# A minibinder against a YceI-like protein, mutation by mutation

Our starting design was a 64-residue minibinder that laid its second and third helices across a patch of helix, strand and loop on its target, a lipid/polyisoprenoid-binding YceI-like domain-containing protein from Bacteroidota.

Target sequence: MSTIKWIIDPTHSEVSFKVKHLVISTVTGYFKKFEGAAEVSSEDFDGATVGFTADIDSIDTNQSDRDNHLKSADFFDAANHPKLSFEGKIAKNGGDYSLVGNLTMRGTTKEIELDVTFGGVVADPYGQTKAGFEIEGKVNRKDFGLSWSAITEAGSVVVSDQVRLILSVQLVKQA

Starting binder sequence: ETLEERLYRLIGELEPIANKDQQKALMWAVNLVEEAKDPEEREEIVREELAIFKKLKAELEAAQ

Predicted complex (target, then binder):
């Protein structure tokens, strides 16, 4: 069966992450430059193959010194690893969706599973066909070598090991 | 002296004796206080950070 390419609409998509600092604090960051595509054989997206990249230099936590720290060798090491990438497959199981694939970050590749909520397909007044997705997951940053911890007896309190991934994505059907 | 003033004084005491990693932890701490808009949430952050950095000070002084 042939597939149709769908491309991420960066102006209507958001790629974010959250980490905990202290019990009550959450730091939210965004990747402001990214691209992605899916090869889709049916509009329920079951079996669609996806590819995604984001520019590490585009990190924005609204604090420039924190952004620079996240780009440094302590975390992403953007000078040597300028992009993160993901390749995977969407699976529908009943009413539930998942996205399973390989995340490459800081030069390490690990298989992850993300929870997907499919928002449906719509046509806009200009003839574009779009699909909306909410994607969430968790990774342990140290599995990818993003290993910096504050060196105190309370060192792990500064930045949590668990990182929540939160993506709001619109895809635009090509041809 | 407010709790927040006490925290910033403690951070100022730590900066000259902290290593580079510890200085980055101090930077994260200041950033979190500054971005908290709700006064009750801000005070909770300050209390947590005071506890963490009092322990750090004790460790650094014991190591000298």
């Amino acid at each position: 069966m042939s597939t149709i390419k769908w491309i991420i609409d960066p102006t209507h998509s958001e790629v974010s992450f959250k980490v905990k600092h202290l019990v009550i604090s959450t730091v939210t960051g965004y990747f402001k430059k990214f691209e992605g595509a899916a090869e889709v054989s049916s509009e329920d997206f079951d079996g669609a193959t996806v590819g995604f990249t984001a520019d590490i230099d585009s990190i924005d936590t609204n604090q420039s010194d924190r952004d620079n720290h996240l780009k440094s060798a302590d975390f992403f090491d953007a000078a040597n690893h300028p992009k993160l990438s993901f390749e995977g497959k969407i699976a529908k199981n009943g009413g539930d969706y998942s996205l399973v694939g390989n995340l490459t970050m800081r030069g390490t590749t690990k298989e992850i599973e993300l929870d997907v909520t499919f928002g449906g397909v719509v046509a806009d007044p200009y003839g574009q066909t779009k699909a909306g997705f909410e994607i969430e997951g968790k990774v342990n940053r140290k599995d990818f070598g993003l290993s910096w911890s504050a060196i105190t007896e309370a060192g792990s309190v500064v930045v949590s090991d668990q990182v929540r991934l939160i993506l709001s994505v619109q895809l635009v059907k090509q041809a | 002296e407010t709790l927040e003033e006490r925290l910033y004084r403690l951070i100022g005491e730590l900066e000259p004796i902290a290593n580079k990693d510890q200085q980055k932890a101090l930077m994260w701490a200041v950033n979190l206080v500054e971005e908290a808009k709700d006064p009750e949430e801000r005070e909770e952050i300050v209390r947590e950070e005071l506890a963490i950095f009092k322990k750090l000070k004790a460790e650094l002084e014991a190591a000298q």

Every structure and every effect on binding was computed, not measured.

On binder helix 2, Trp28 nestled among the target's Arg66, Leu70, Phe75, Val158 and Val159 and hydrogen-bonded to its His69. On either side, binder Lys24 and Glu35 formed salt bridges with target Asp74 and Arg66, respectively. Helix 3 rested on the target loops carrying Leu22, Ile24, Ala154 and Val157. This design was our first reference, meaning the best design so far, from which a variant was made and against which it was judged.

## p.Met27Arg

Binder Met27, on helix 2, lay against target Asp65, Arg66 and His69. Arginine here was predicted to weaken binding greatly. The model could not place the variant reliably, so there were no new contacts to read, but a positive charge beside target Arg66 may have been unwelcome. We kept the reference.

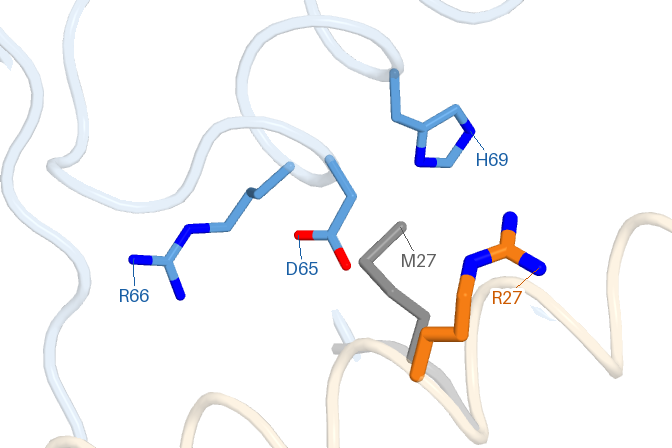
The p.Met27Arg variant is overlaid on the reference pose, with the old side chain gray, the new one orange, and target Asp65, Arg66 and His69 blue. Here and below, any dashes link polar atoms that lie close in one sampled model; the discussion ignores those that don't recur across predictions.

## p.Ile52Phe

On helix 3, binder Ile52 touched target Ala154 and Val157. With phenylalanine in its place, predicted affinity rose. The ring met target Leu22, Thr152, Ser156 and Val158, perhaps spanning the neighboring loops more fully in this background. The benefit may also have been indirect: binder Ala25 reached target Val158, binder Asn31 gained a backbone hydrogen bond with target Gln63, and binder Glu48 bonded to the backbone of target Val23. This became the reference.

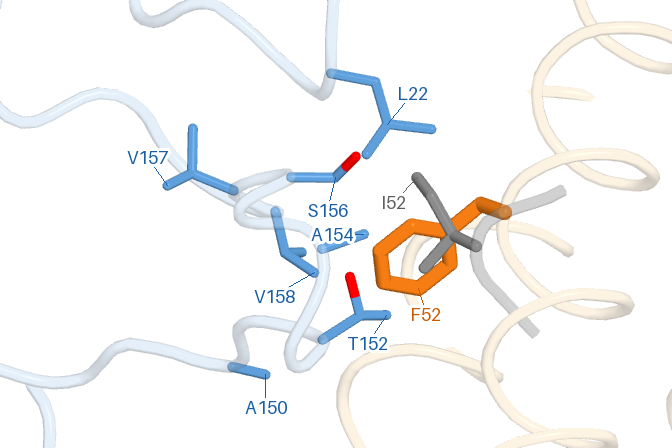
Here p.Ile52Phe appears among target Leu22, Thr152, Ala154, Ser156, Val157 and Val158.

## p.Glu49Tyr

In that reference, Glu49 on binder helix 3 leaned on target His21 and hydrogen-bonded to it. The tyrosine variant was far less likely to bind, by the model. Tyrosine held on to target His21 and also reached Leu22, but binder Phe52 lost that leucine, and binder Glu48 lost its bond to the backbone of target Ile24. The bulky ring may have made its contact at its neighbors' expense. Glutamate stayed.

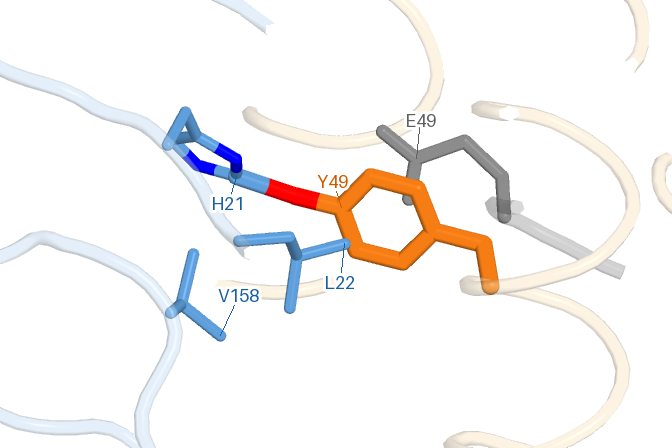
Target His21, Leu22 and Val158 are drawn around p.Glu49Tyr.

## p.Glu35Asp/p.Ile45Val

Binder Glu35 on helix 2 paired with target Arg66, while binder Ile45 on helix 3 only grazed target Ile24 and Ser25. Shortening both was predicted to strengthen binding. The new Asp35 preserved the salt bridge and added a hydrogen bond to target Gln63, and binder Asn31 settled against target Arg66. The valine remained at the fringe. A better-fitting polar network was a plausible explanation, although neither mutation was tested alone. Both went into the reference.

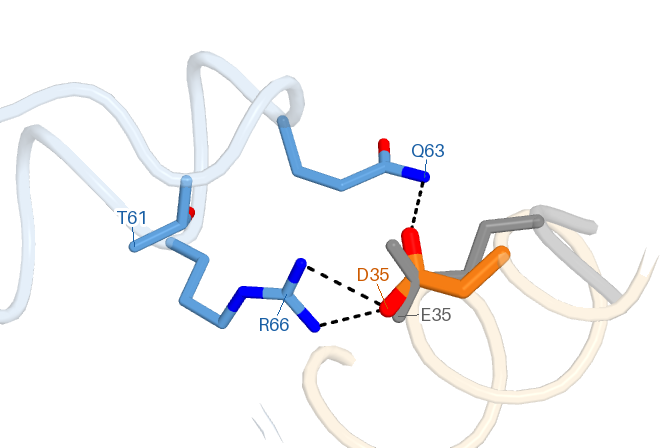
This view shows p.Glu35Asp with target Thr61, Gln63 and Arg66.

## p.Val45Ile/p.Glu48Asp

On helix 3, binder Val45 brushed target Ile24 and Ser25. Binder Glu48 ran along target Leu22, Val23 and Ile24, hydrogen-bonding to the backbone at Val23 and Ile24. Predicted affinity fell when isoleucine and aspartate took their places. Both new residues had the same partners as before, so the contacts did not explain the drop. Neither mutation was carried forward.

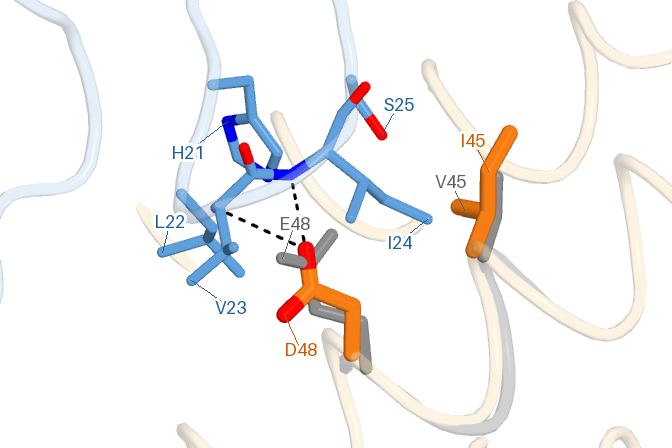
The pair p.Val45Ile/p.Glu48Asp is shown beside the target stretch from His21 to Ser25.

## p.Glu49Tyr, alongside Asp35 and Val45

Binder Glu49 still touched and hydrogen-bonded to target His21 in the updated reference. Here tyrosine was predicted to diminish binding. It again kept target His21 and added Leu22, while binder Trp28 lost touch with target Val158. In both backgrounds, then, the ring seemed to disturb packing elsewhere. The reference stood.

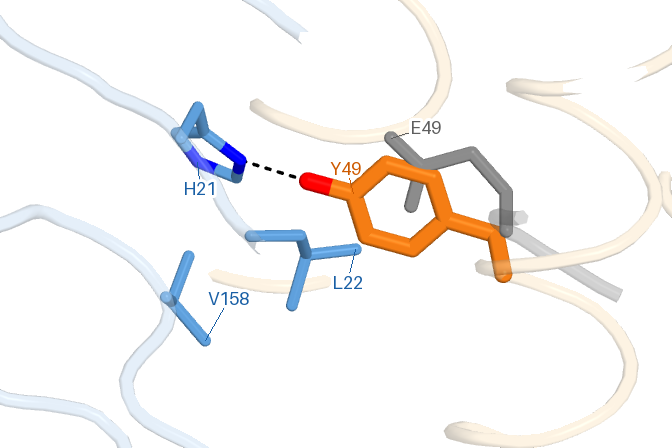
In this background, p.Glu49Tyr is drawn with target His21, Leu22 and Val158.

## p.Lys24Phe

Back on helix 2, binder Lys24 rested on target His69 and Trp148 and formed a salt bridge with target Asp74. Phenylalanine left predicted affinity about level. The ring retained the aromatic neighbors but gave up the charge pair. That salt bridge may have been worth little, or ring packing may have compensated for it. We kept lysine.

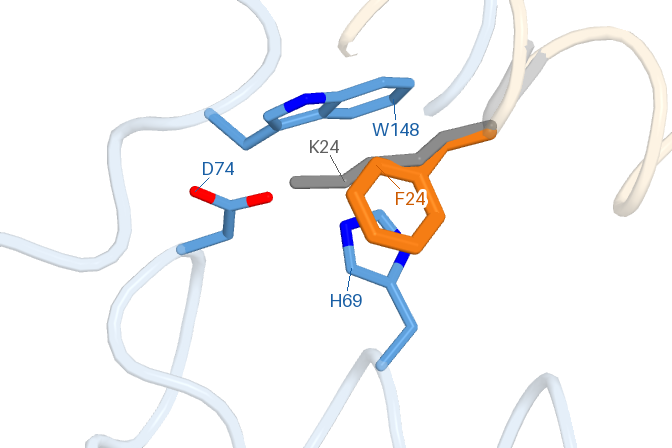
Target His69, Asp74 and Trp148 frame p.Lys24Phe.

## p.Asn31Gln

Binder Asn31, on helix 2, sat against target Gln63 and Arg66 and hydrogen-bonded with that glutamine. Lengthening it by a methylene group was predicted to weaken binding. The new Gln31 kept a backbone hydrogen bond with target Gln63 but traded the side-chain bond for one to the backbone of target Arg66. Binder Leu32 also parted from target Ser25. The longer amide probably overshot its best position, and we set it aside.

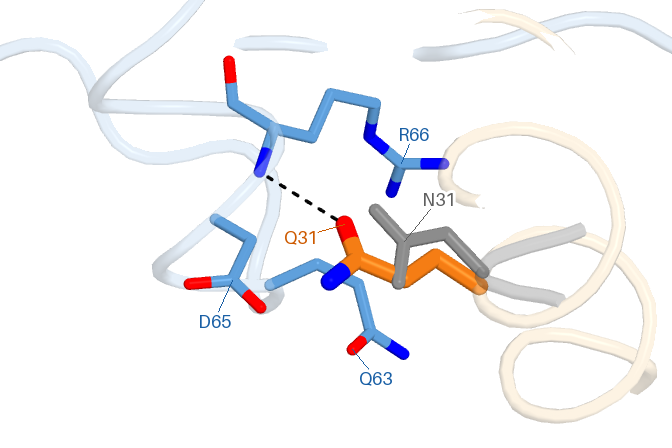
Here p.Asn31Gln is seen with target Gln63, Asp65 and Arg66.

## p.Leu32Ala

Next door, binder Leu32 contacted the target's strand residues His21, Ser25 and Val27. Trimming it to alanine was predicted to boost binding. Alanine scarcely reached target His21 and Ser25, and binder Asn31 lost its backbone bond with target Gln63, yet binder Trp28 gained contact with target His21. Removing bulk may have let the helix seat more comfortably against the strand. This variant took over as the reference.

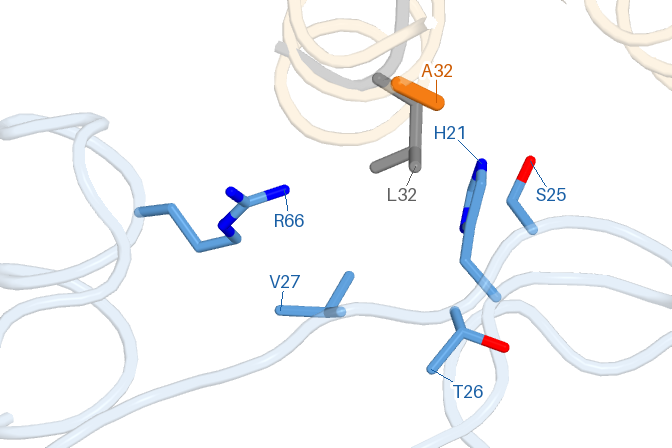
The close-up shows p.Leu32Ala with target His21, Ser25, Thr26, Val27 and Arg66.

## p.Lys24Tyr

Tyrosine next replaced binder Lys24, which still lay on target His69 and Trp148 and paired with target Asp74. By the model, this variant was about as likely to bind as the reference. Like phenylalanine, tyrosine kept the packing without the salt bridge, suggesting that the charge was dispensable. Binder Trp28 also lost its contact with target His21 at no evident net cost. The reference was unchanged.

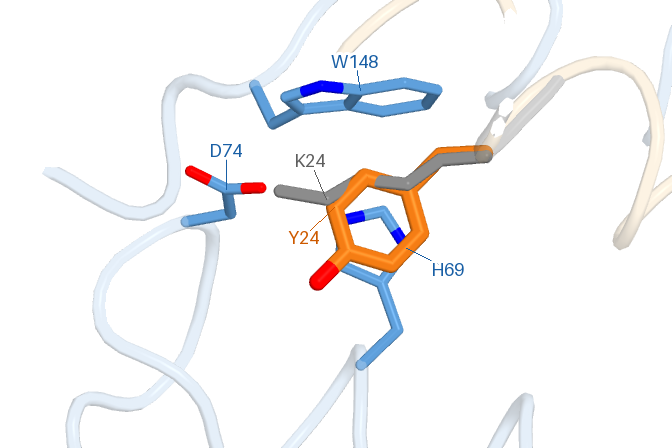
Target His69, Asp74 and Trp148 accompany p.Lys24Tyr.

## p.Lys24Arg/p.Asp35Asn

These mutations involved the charge pairs along helix 2: binder Lys24 with target Asp74, and binder Asp35 with target Arg66. The latter aspartate also hydrogen-bonded to target Gln63. Predicted affinity fell sharply. The new Arg24 reproduced lysine's contacts, whereas Asn35 merely touched target Gln63, without the hydrogen bond or salt bridge. Loss of the acid was the likelier cause, but the pair could not settle that. We dropped both.

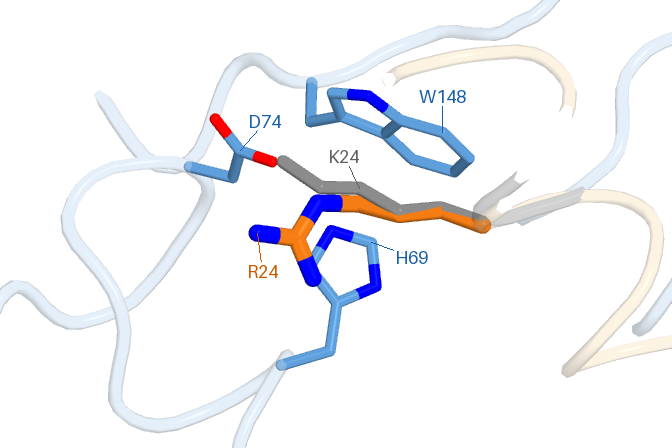
This view shows p.Lys24Arg near target His69, Asp74 and Trp148.

## p.Phe52Ile

Binder Phe52 now lay against target Leu22, Ser156 and Val158. Restoring the original isoleucine was predicted to leave binding essentially unchanged. Isoleucine reached target Leu22 and Thr152, and binder Val45 met target Ile24, although binder Glu48 lost part of its hold on that loop. Phenylalanine's earlier advantage apparently depended on its surroundings, since either hydrophobic residue could now reach target Leu22. Phenylalanine remained in the reference.

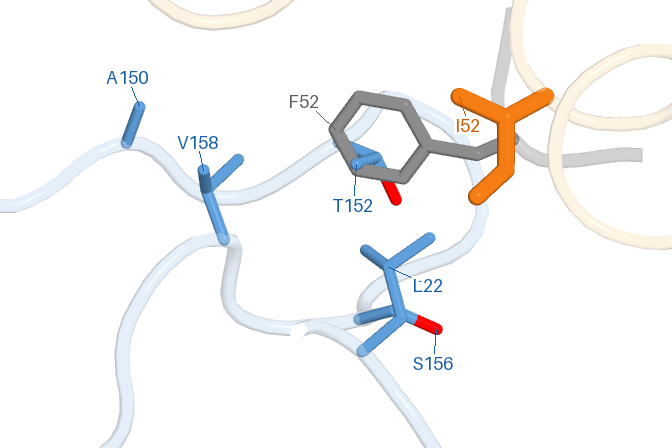
Here p.Phe52Ile sits among target Leu22, Ala150, Thr152, Ser156 and Val158.

## p.Asp21Ser

Early in helix 2, binder Asp21 touched and hydrogen-bonded to target Trp148, but lay near the similarly charged target Asp74. With serine, predicted affinity held steady. The hydrogen bond survived, while both the packing and the charge conflict disappeared, possibly offsetting each other. We retained aspartate.

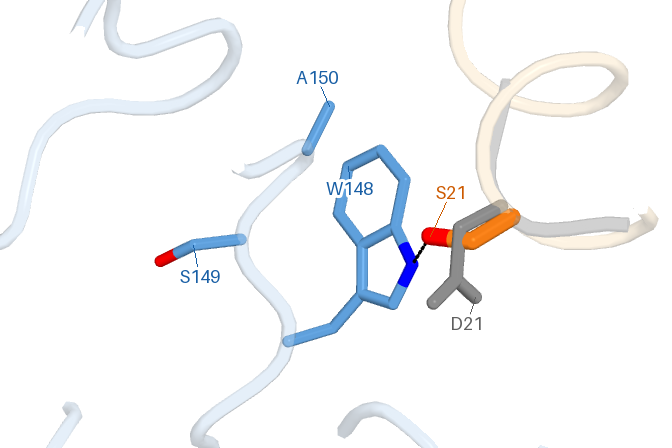
Target Trp148, Ser149 and Ala150 are shown with p.Asp21Ser.

## p.Glu34Gln

Farther along that helix, binder Glu34 hydrogen-bonded to target Gln63. Exchanging the acid for its amide made little difference to predicted binding. Glutamine bonded to the same partner, so this contact seemed not to need a charge. The reference stayed as it was.

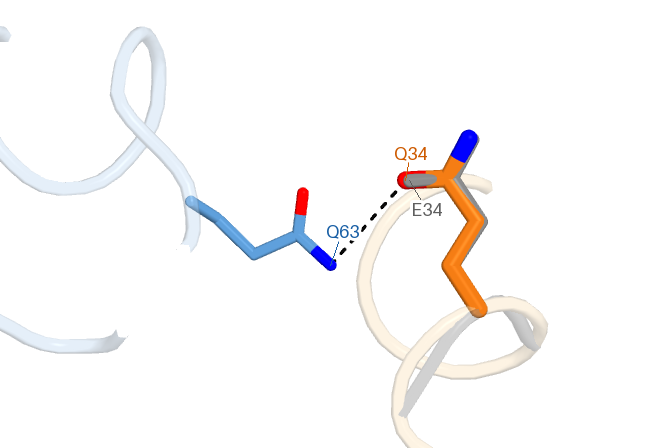
The close-up pairs p.Glu34Gln with target Gln63.

## p.Asp35Glu/p.Phe52Asp

Binder Asp35 engaged target Gln63 and Arg66, while binder Phe52 covered target Leu22, Ser156 and Val158. With glutamate and aspartate in their respective places, the design was much less likely to bind, by the model. Glutamate kept only the salt bridge, and aspartate hardly met the loops. Binder Trp28 also lost target Phe75, and binder Asn31 lost its bond to target Gln63. A charge facing a largely nonpolar patch and a loosened polar network could both have contributed. Neither mutation was kept.

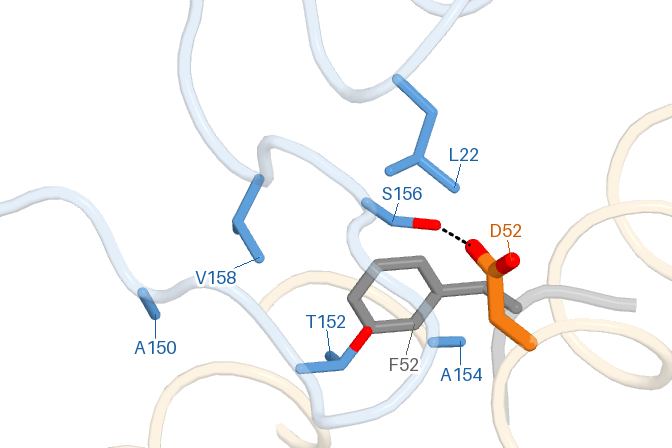
Here p.Phe52Asp is drawn with target Leu22, Thr152, Ala154, Ser156 and Val158.

## p.Lys24Tyr/p.Glu34Gln

This variant combined mutations at binder Lys24, which contacted target His69, Asp74 and Trp148, and binder Glu34, which bonded to target Gln63. Predicted affinity was much the same as the reference's. Tyrosine kept the packing without the salt bridge, and glutamine kept the hydrogen bond, just as each had alone. The positions appeared to act independently, and we stayed with the reference.

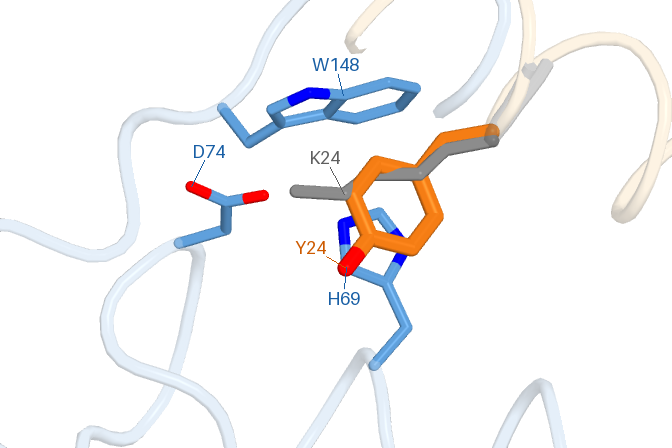
From this pair, p.Lys24Tyr is shown with target His69, Asp74 and Trp148.

## p.Asn31Glu

Binder Asn31 now hydrogen-bonded to target Gln63 and Asp65 and leaned on target Arg66. Glutamate was predicted to diminish binding severely. It gained a salt bridge and a backbone hydrogen bond with target Arg66, but lost asparagine's hydrogen bonds and brought a negative charge close to target Asp65. That repulsion, added to the extra length it shared with glutamine, probably outweighed the gains. Asparagine stayed.

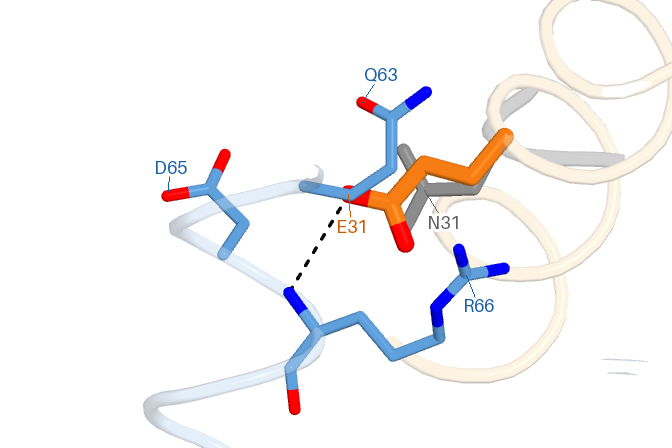
Target Gln63, Asp65 and Arg66 surround p.Asn31Glu.

## p.Glu48Arg/p.Glu49Lys

On helix 3, binder Glu48 bonded to the backbone of target Val23 and Ile24, and binder Glu49 to target His21. Reversing both charges was predicted to weaken binding drastically. No trustworthy pose emerged, so the new contacts were unknown. Backbone NH groups need an acceptor, which neither new side chain offered, and that may have been part of the cost. We discarded the pair.

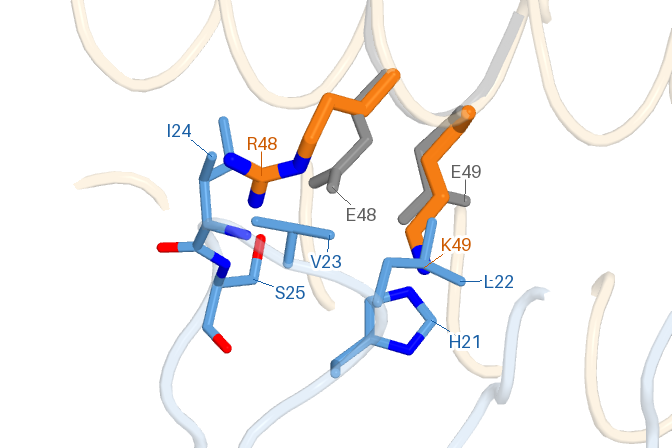
The p.Glu48Arg/p.Glu49Lys variant is superimposed on the reference pose beside target His21 through Ser25.

## The design with p.Leu32Ala/p.Glu35Asp/p.Ile45Val/p.Ile52Phe

The best design overall carried these four mutations and was, by the model, far more likely to bind than the starting design, with a confidently predicted interface.

Final binder sequence: ETLEERLYRLIGELEPIANKDQQKALMWAVNAVEDAKDPEEREEVVREELAFFKKLKAELEAAQ

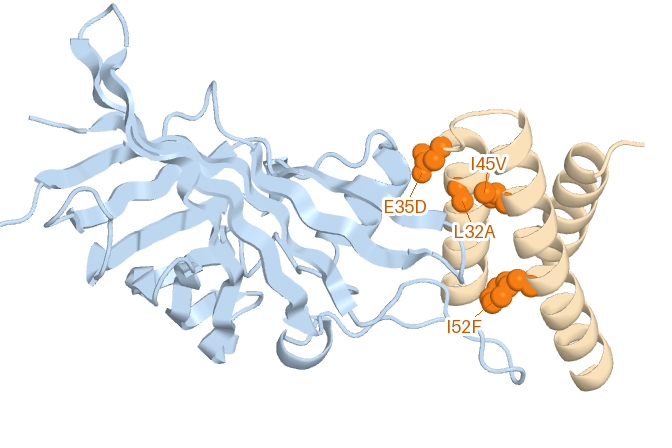
The whole final complex is shown with the target pale blue, the binder pale orange, and side chains that differ from the start as orange spheres.

So what did this target want from a binder? On helix 2, the predictions favored a nonpolar center of Met27 and Trp28, although the tryptophan's role was inferred from contacts alone. Beside it they favored short polar side chains: a neutral asparagine at binder position 31 for target Gln63 and Asp65, and probably an aspartate at 35 for target Gln63 and Arg66, a position changed only in pairs. Facing the target's strand, alanine served better than leucine at binder position 32.

On helix 3, the favored design placed a hydrophobic residue at 52 against target Leu22, a glutamate at 48 against the backbone of target Val23 and Ile24, and a glutamate at 49 beside target His21. Binder position 45 stayed peripheral. Positions 21 and 34 tolerated neutral hydrogen-bonding replacements, and 24 accepted aromatic rings.

The predictions argued against giving the binder arginine at 27, a longer or acidic residue at 31, or tyrosine at 49. On the less direct evidence of paired mutations, they also argued against neutralizing 35, shortening 48, putting an acid at 52, or making 48 and 49 positive.